Mutating a minibinder against Leptospira nucleoid-associated protein CH364_08285

A phenylalanine sits in the glycine-rich tail of the target, the Leptospira nucleoid-associated protein CH364_08285, adding an aromatic ring to a site lined with methionines. The binder is a helical protein of 77 residues. All structures and binding effects described here are computed, and none is measured.

Target sequence: MFGGAGGNKFDMLKQMKKMRSQVKTMEKELAGLNFVGISKNKLLSVTLDGKFQMKSIQIEDELLDKKDKNLLEKSIQEAYTKALQDAQAGAAKQMQAMGGFPGLGM

Starting binder: SQEAADEAIHRFLIDSSRAAMDFVETIRAAGDREGARKLLRLLKLYYRLLEGHPLADRPEARRVLRELERYIRILEQ

In silico complex, binder last:
Amino acid sequence: MFGGAGGNKFDMLKQMKKMRSQVKTMEKELAGLNFVGISKNKLLSVTLDGKFQMKSIQIEDELLDKKDKNLLEKSIQEAYTKALQDAQAGAAKQMQAMGGFPGLGM
Amino acid sequence: SQEAADEAIHRFLIDSSRAAMDFVETIRAAGDREGARKLLRLLKLYYRLLEGHPLADRPEARRVLRELERYIRILEQ
């Protein structure tokens, strides 16, 4: 019999605790992923994690030596765009592999 | 094939987003606003994954994205 008020509240708290633990694990797994995007000229790369947070930017000295602001800005945009595309695809695959979350229509 | 994989991941993102929103609504309906707010980052994650998927322009995906956005706005208030 569903629906005892105390039972529903106790079950809700257990589901919340389980859900919070699984979300924490999911976020840890995604944060451990690395998705590298590289500009077309290959002189700049951006690394994102599976939560779309930027971990790093690497710029070759050759790019800086050109002293070309527009090229630098374009290189950043290109590298970020590629990294983001890979992160979106890779994070979705990782979440699917983990089987989703409690409460997923089950 | 790549097309089959795209379809499977797309269905997963749709179903997972709906399940997450249902869970948030259940917590909100029980009066636990702070508990529901703890799931805000999860809803934002599903939003970003679904909107970035190759099949995101489908009518069902657009509707789910609007629903996710609504829940996100509610929880941020």
């Amino acid at each position: 019999m569903f629906g005892g008020a105390g039972g529903n509240k106790f079950d809700m708290l257990k589901q919340m605790k389980k859900m919070r633990s699984q979300v924490k694990t999911m976020e840890k797994e995604l944060a451990g992923l690395n998705f590298v995007g590289i500009s077309k000229n290959k002189l700049l790369s951006v690394t994102l994690d599976g939560k779309f947070q930027m971990k790093s930017i690497q710029i070759e000295d050759e790019l800086l030596d050109k002293k070309d602001k527009n090229l630098l800005e374009k290189s950043i945009q290109e590298a970020y765009t590629k990294a983001l595309q890979d992160a979106q695809a890779g994070a979705a695959k990782q979440m699917q592999a983990m089987g989703g979350f409690p409460g997923l229509g089950m | 094939s790549q097309e089959a994989a795209d379809e499977a991941i797309h269905r997963f993102l749709i179903d997972s987003s709906r399940a997450a929103m249902d869970f948030v609504e259940t917590i909100r309906a029980a009066g636990d606003r702070e508990g529901a707010r703890k799931l805000l980052r999860l809803l934002k994650l599903y939003y970003r994954l679904l909107e970035g998927h190759p099949l995101a322009d489908r009518p069902e995906a657009r509707r789910v994205l609007r629903e996710l956005e609504r829940y996100i706005r509610i929880l941020e208030q």

At the start, binder helix 1 sets Ile9, Phe12 and Leu13 against the target stretch from Ala92 to Gly100, and Phe23 against target Gln15, Met16 and Met19. On binder helix 2, Leu42 and Tyr46 meet the tail phenylalanine, Phe101, while Leu45 and Leu49 lie on target Phe52 and Met95. Each mutant is compared with the parent sequence, meaning the best design up to that point.

Mutant 1. p.Leu13Ile/p.Tyr46His is disfavored by the calculation. Binder Leu13 rests on target Ala92, whereas isoleucine finds no lasting contact. His46 keeps the tyrosine's partners, target Met95 and Phe101, but the pose shifts: helix 1 gains contacts, while binder Leu42 leaves target Met26 and Leu45 leaves target Leu30 and Met95. A looser helix 2 may explain the result, though neither mutation can be blamed alone.

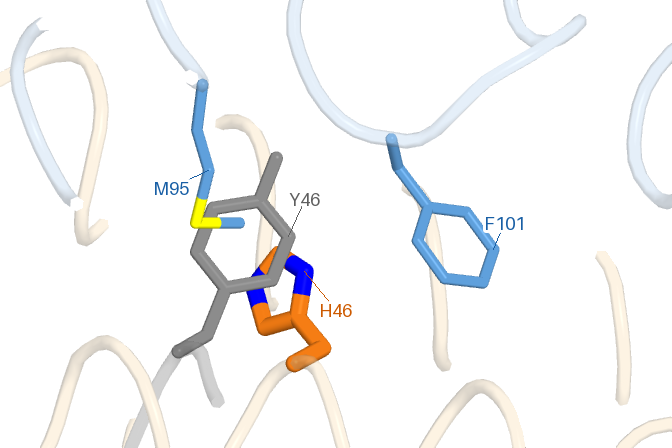
The p.Tyr46His site, with the old side chain in gray, the new one in orange, and target Met95 and Phe101 in blue. In every panel, a dashed line is a polar contact in that particular model; the description keeps to bonds found in a majority of the models.

Mutant 2. p.Asp15Leu is a poorer predicted binder. The aspartate on helix 1 only grazes target Leu104, and leucine makes no stable contact, so the added hydrophobic surface apparently finds nothing to cover. Binder Phe23 also loses target Gln15.

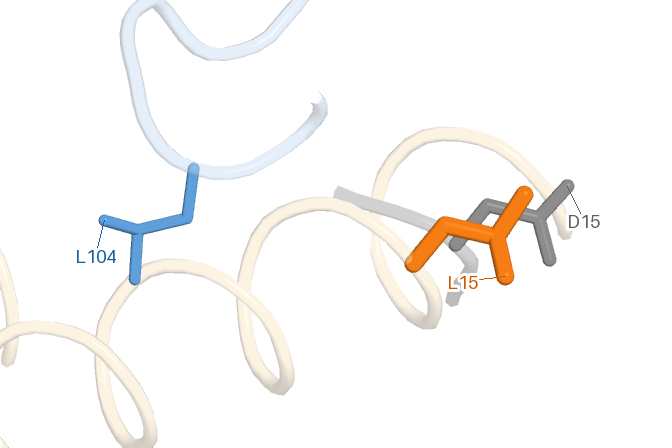
The p.Asp15Leu site with target Leu104.

Mutant 3. p.Ser16Phe/p.Gly35Ser brings a large predicted loss. In the parent sequence, Ser16 on helix 1 brushes target Leu104, and Gly35 on helix 2 brushes target Met16. The mutant cannot be placed reliably on the target. Both mutations enlarge small residues near the interface, so crowding is plausible, but their effects cannot be separated.

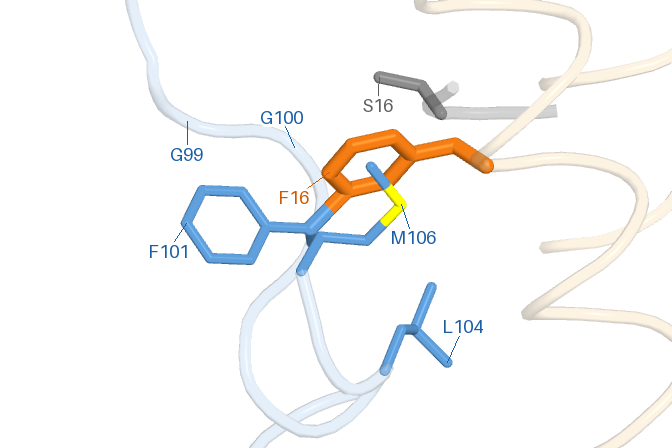
The p.Ser16Phe site with target Gly99, Gly100, Phe101, Leu104 and Met106.

Mutant 4. p.Asp15Tyr is predicted to be damaging. Tyrosine merely skims target Leu104, as aspartate does, and the contacts do not explain the loss. Since leucine also fares worse, this binder position may prefer a small or charged side chain.

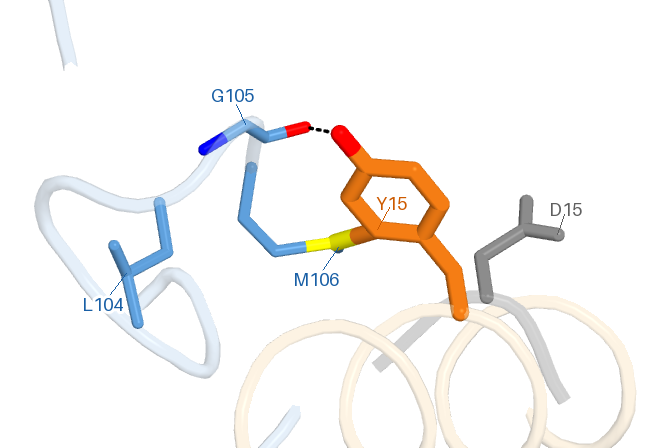
The p.Asp15Tyr site with target Leu104, Gly105 and Met106.

Mutant 5. p.Gln77Arg is predicted to be tolerated, with no clear gain. Neither side chain at the binder's C-terminus holds a contact with the target, so the added charge has no evident partner. The starting design remains the parent sequence.

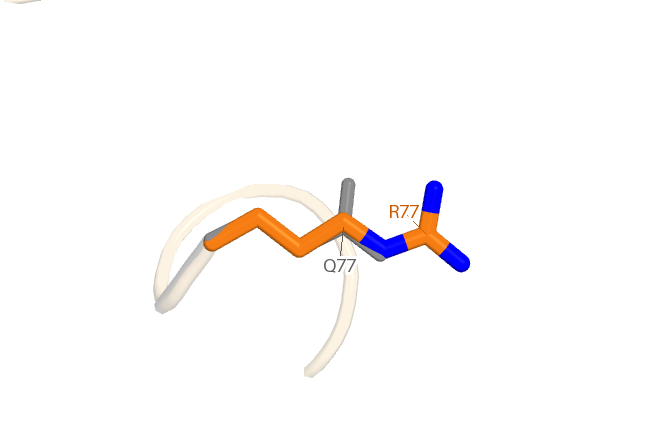
The p.Gln77Arg site, with no target residue close enough to draw.

Mutant 6. p.His53Gln is favored by the calculation. In the loop after binder helix 2, histidine has no persistent contact, while glutamine forms a hydrogen bond to the backbone of target Gln88. Its flexible amide probably secures this end of the interface. Binder Ile9 also gains target Ala92 and Gln96, and Phe23 trades target Gln15 for Leu104. This mutant becomes the parent sequence.

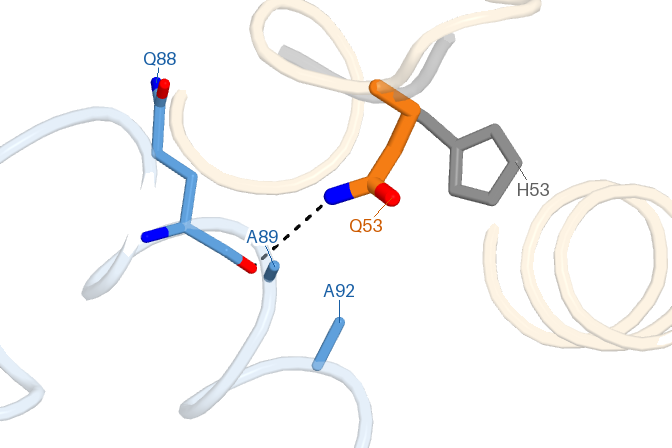
The p.His53Gln site with target Gln88, Ala89 and Ala92.

Mutant 7. p.Leu45Trp is predicted to be severely damaging. Leucine on helix 2 fits among target Leu30, Phe52 and Met95, and tryptophan retains only Leu30. The rigid indole is probably too large for that space. New contacts from binder Phe23 to target Gln15 and from Ile27 to target Met12 do not compensate.

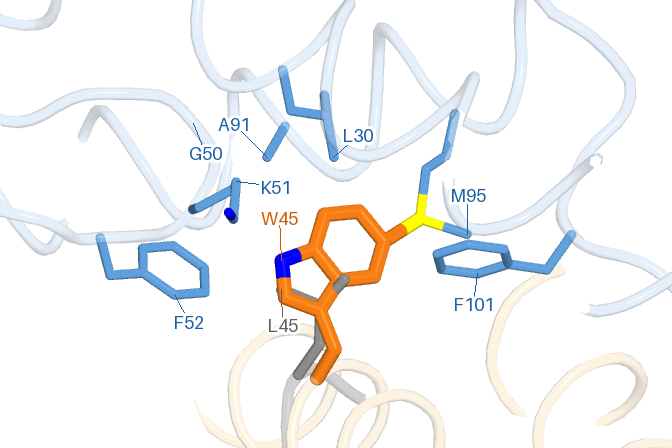
The p.Leu45Trp site with target residues including Leu30, Phe52 and Met95.

Mutant 8. p.Leu13Pro/p.Ser16Thr is a far poorer predicted binder. In the parent sequence, Leu13 lies against target Ala92 and Ser16 lightly touches target Gly100 and Phe101; the mutant has no dependable pose. Proline lacks the backbone hydrogen that a helix needs and may distort helix 1, while the branched threonine could crowd the target's tail. Either or both could be responsible.

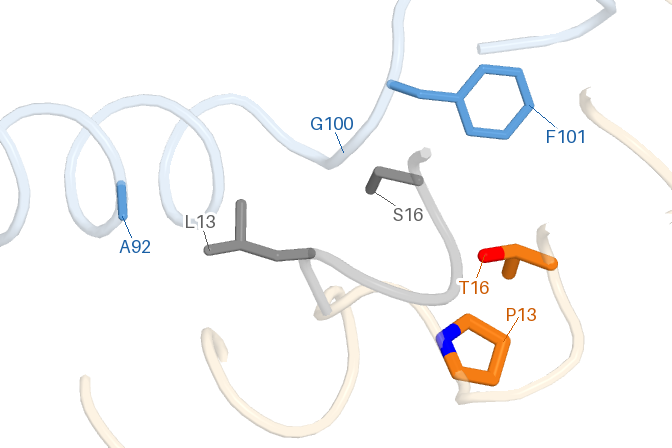
The p.Leu13Pro/p.Ser16Thr mutant laid onto the parent sequence's pose, with target Ala92, Gly100 and Phe101.

Mutant 9. p.Gln53Met is strongly disfavored by the calculation. Methionine is about as long as glutamine but has no amide, and the hydrogen bond to the backbone of target Gln88 disappears with nothing in its place. Binder Ile9 also loses target Gln96. Together with the histidine result, this suggests that the loop needs a well-placed hydrogen-bonding group.

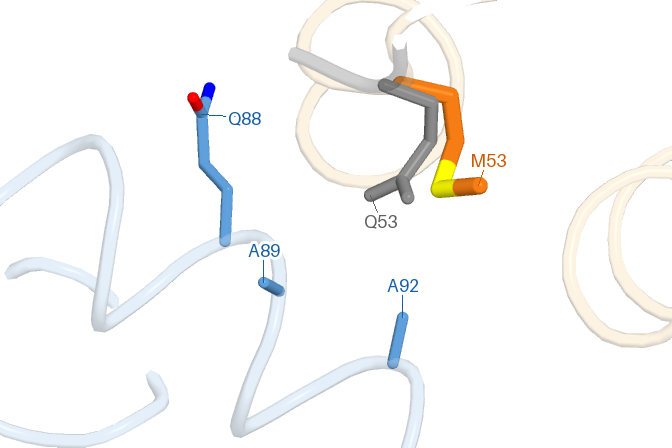
The p.Gln53Met site with target Gln88, Ala89 and Ala92.

Mutant 10. p.Ala19Glu/p.Lys38Leu gives a predicted gain. Lys38 on helix 2 holds its positive charge near target Arg20. Leucine removes that likely repulsion and lies against target Arg20, Val23 and Lys24, whose aliphatic portions suit a nonpolar neighbor. On helix 1, Glu19 touches target Phe101 more lightly than alanine does, while binder Phe23, Thr26 and Ile27 gain target Gln15, Met16 and Met19, respectively. This mutant cannot divide the credit, and both mutations enter the parent sequence.

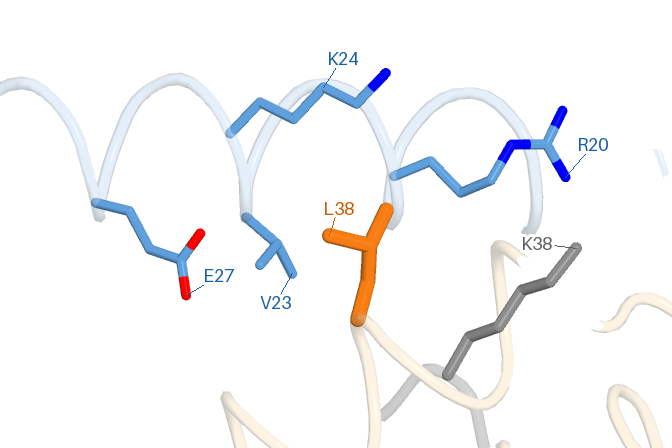
The p.Lys38Leu site with target Arg20, Val23, Lys24 and Glu27.

Mutant 11. For p.Glu51Met/p.Gly52Asn, the result is a predicted loss. Both original residues, at the end of helix 2, graze target Gln88. Asn52 settles against it, but Met51 has no steady partner. Farther away, binder Ile9 loses target Ala92 and Gln96, and Glu34 loses target Arg20, which may outweigh the local contact. Neither mutation is tested alone.

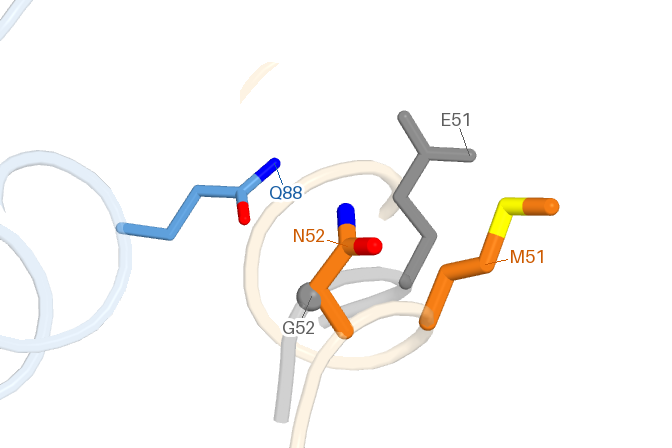
The p.Glu51Met/p.Gly52Asn sites with target Gln88.

Mutant 12. p.Ala5Glu is neutral in the calculation and is not retained. Alanine, early in helix 1, has no regular contact, whereas glutamate forms a salt bridge with target Lys93. Binder Phe23 meanwhile loses target Leu104. A charge pair at the rim may add little because water competes for both partners.

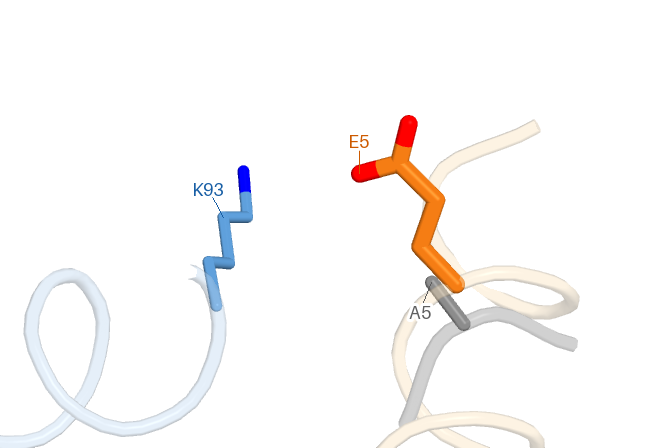
The p.Ala5Glu site with target Lys93.

Mutant 13. p.Ile27Val is predicted to be tolerated. Isoleucine on helix 1 spans target Met16 and Met19, and the shorter valine keeps only Met16. Binder Phe23 again loses target Leu104. The extra carbon seems to contribute little, and the parent sequence keeps Ile27.

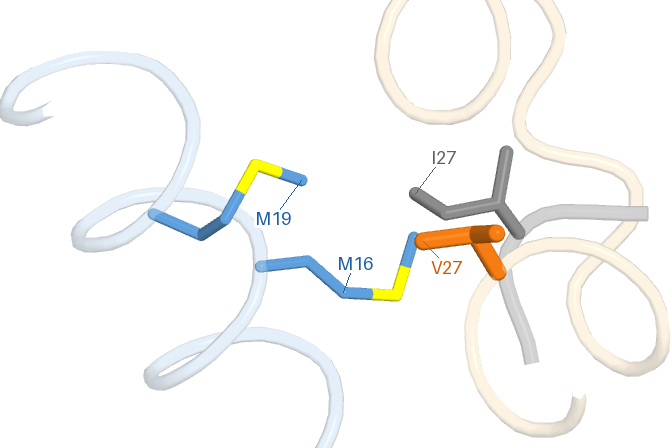
The p.Ile27Val site with target Met16 and Met19.

Mutant 14. p.Glu69Lys leaves predicted binding about the same and is not carried forward. Neither residue at this helix 3 position engages the target, which probably explains why even a charge reversal makes little difference.

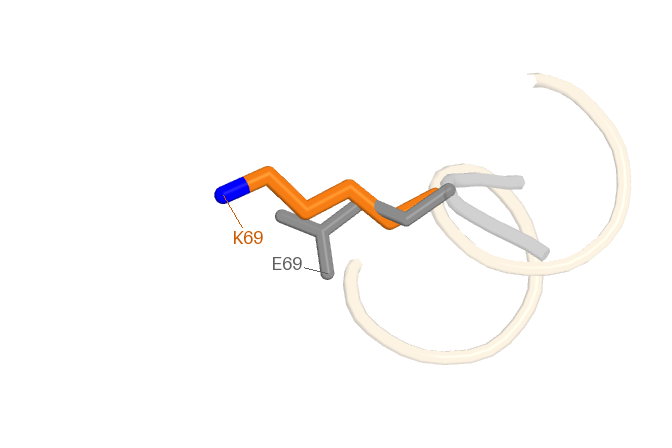
The p.Glu69Lys site, with no target residue close enough to draw.

Mutant 15. p.Leu49Ala is predicted to be advantageous. Leucine on helix 2 contacts target Phe52, Ala91, Ala92 and Met95, and alanine keeps only Met95. However, binder Arg41 now lies against target Glu27, and Leu45 reaches target Lys51. The smaller side chain may let the helix seat better, even though its own contacts shrink. Ala49 joins the parent sequence.

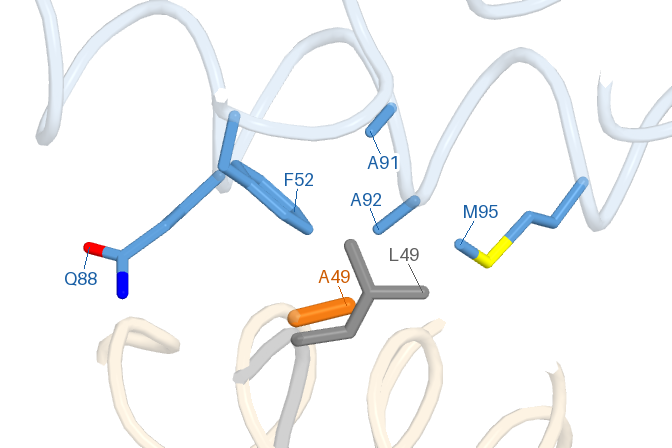
The p.Leu49Ala site with target Phe52, Gln88, Ala91, Ala92 and Met95.

Mutant 16. p.Glu19Ala produces no clear predicted change. In the current parent sequence, Glu19 rests on target Phe101 and Pro102. Alanine keeps Phe101, and binder Arg41 loses its packing against target Glu27. Because restoring the original alanine costs so little, p.Lys38Leu is the likely source of the gain in mutant 10. Glu19 stays.

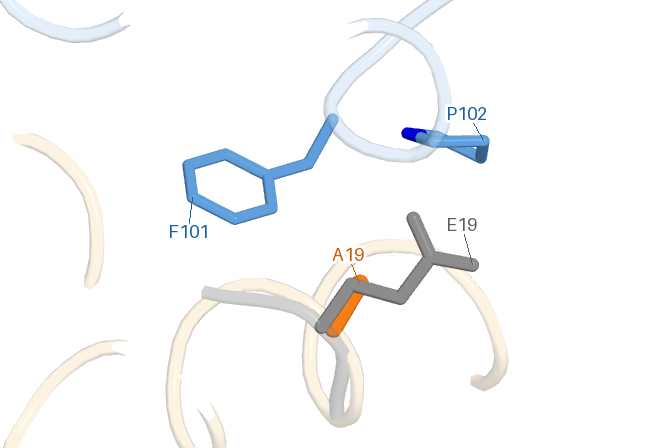
The p.Glu19Ala site with target Phe101 and Pro102.

Mutant 17. p.Ile27Val, now in the Ala49 background, is again predicted to be tolerated. Where isoleucine contacts target Met16 and Met19, valine only brushes Met19. Close packing by this binder residue appears dispensable in both backgrounds, and the parent sequence is unchanged.

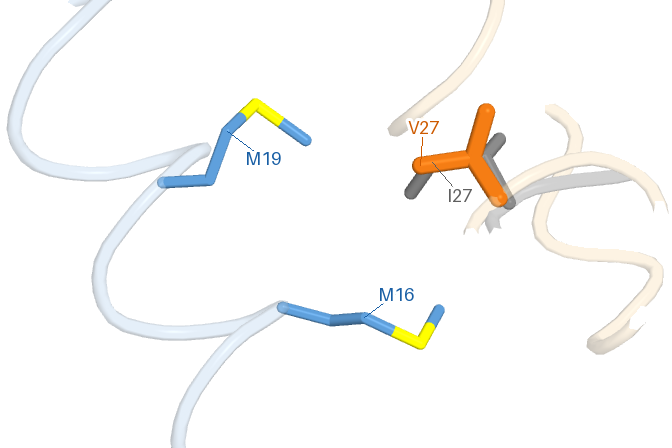
The p.Ile27Val site shown with target Met16 and Met19.

Mutant 18. p.Glu19Lys is neither favored nor disfavored by the calculation, and is not kept. Lysine retains target Phe101 but not Pro102, while binder Leu13 gains target Ala92. Glutamate, alanine and lysine fare alike, so charge seems unimportant at binder position 19.

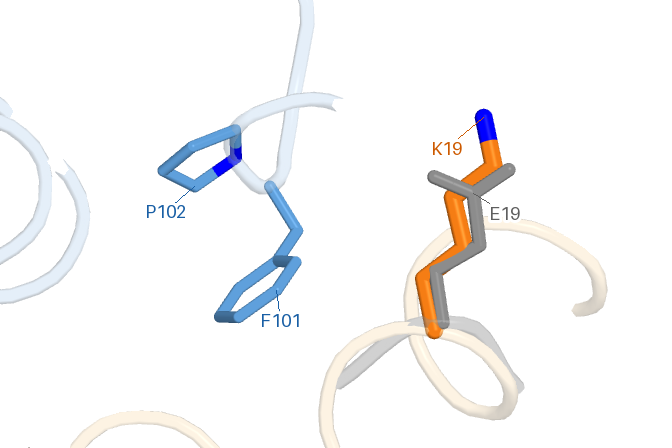
The p.Glu19Lys site with target Phe101 and Pro102.

Mutant 19. p.Glu19Ser/p.Ala49Tyr is a poorer predicted binder. Ser19 exchanges target Phe101 and Pro102 for Leu104 and a hydrogen bond to the Gly105 backbone. Tyr49 exchanges target Met95 for Phe52, Ala91, Ala92 and a hydrogen bond to the Gly50 backbone. Binder Leu13 gains target Ala92, but Arg41 and Leu45 lose their packing against target Glu27 and Leu30, respectively. Bulk at position 49 may unseat helix 2, consistent with mutant 15, although a contribution from serine cannot be excluded.

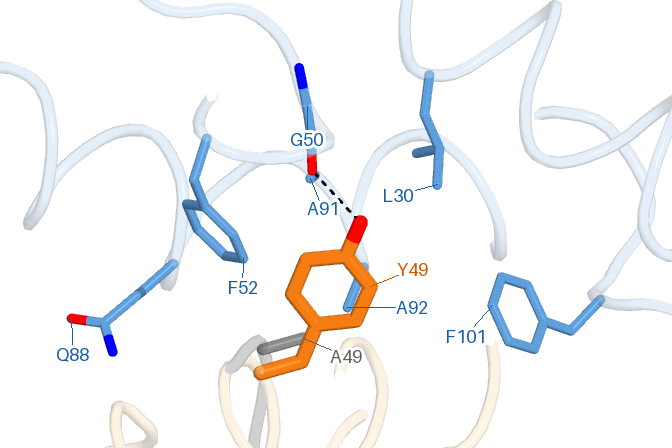
The p.Ala49Tyr site with target residues including Gly50, Phe52, Ala91 and Ala92.

The best design overall is mutant 15, a far better predicted binder than the starting design, with a confidently modelled interface. It carries p.Ala19Glu/p.Lys38Leu/p.Leu49Ala/p.His53Gln.

Final binder: SQEAADEAIHRFLIDSSREAMDFVETIRAAGDREGARLLLRLLKLYYRALEGQPLADRPEARRVLRELERYIRILEQ

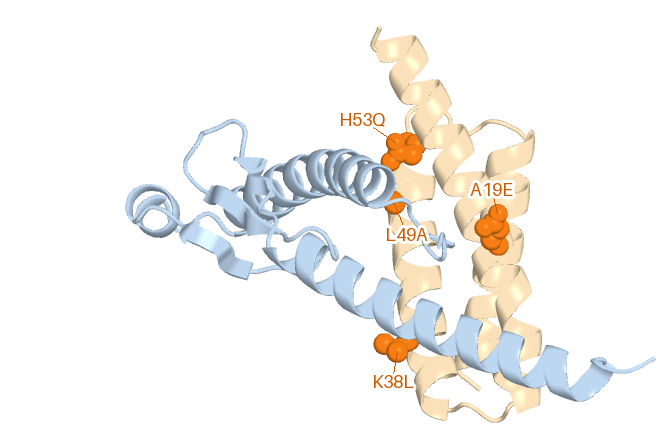
The whole final complex, with the target in pale blue, the binder in pale orange, and the side chains that differ from the start as orange spheres.

Against this target, the predictions favor a largely nonpolar face built from two helices. On helix 1, Ile9 and the aromatic Phe12 cover the target stretch from Ala92 to Gly100, and Phe23 meets target Gln15, Met16, Met19 and Phe101. On helix 2, Leu42 and Tyr46 also contact target Phe101, with the tyrosine hydrogen-bonding to its backbone. Binder Asp32, Glu34 and Arg41 add salt bridges to target Arg20, Lys24 and Glu27, respectively. These roles rest on the modelled structure, since none of these residues is mutated alone.

The mutants point more directly to a medium aliphatic side chain at binder position 45, beside target Leu30 and Phe52, and a small one at 49, against target Met95. They also favor leucine over a positive charge at 38, next to target Arg20, and a glutamine amide at 53 to reach the backbone of target Gln88. Binder positions 5, 19, 27, 69 and 77 accept the single mutations tried, without clear predicted benefit.

The predictions argue against tryptophan at binder position 45, bulk at 49, methionine at 53, and leucine or tyrosine in place of Asp15. Changes at 13, 16, 35, 46, 51 and 52 call for caution, although the evidence there comes only from paired mutations. Side chains that fit the available space and let their neighbors stay seated appear to be favored over those that simply reach more of the target.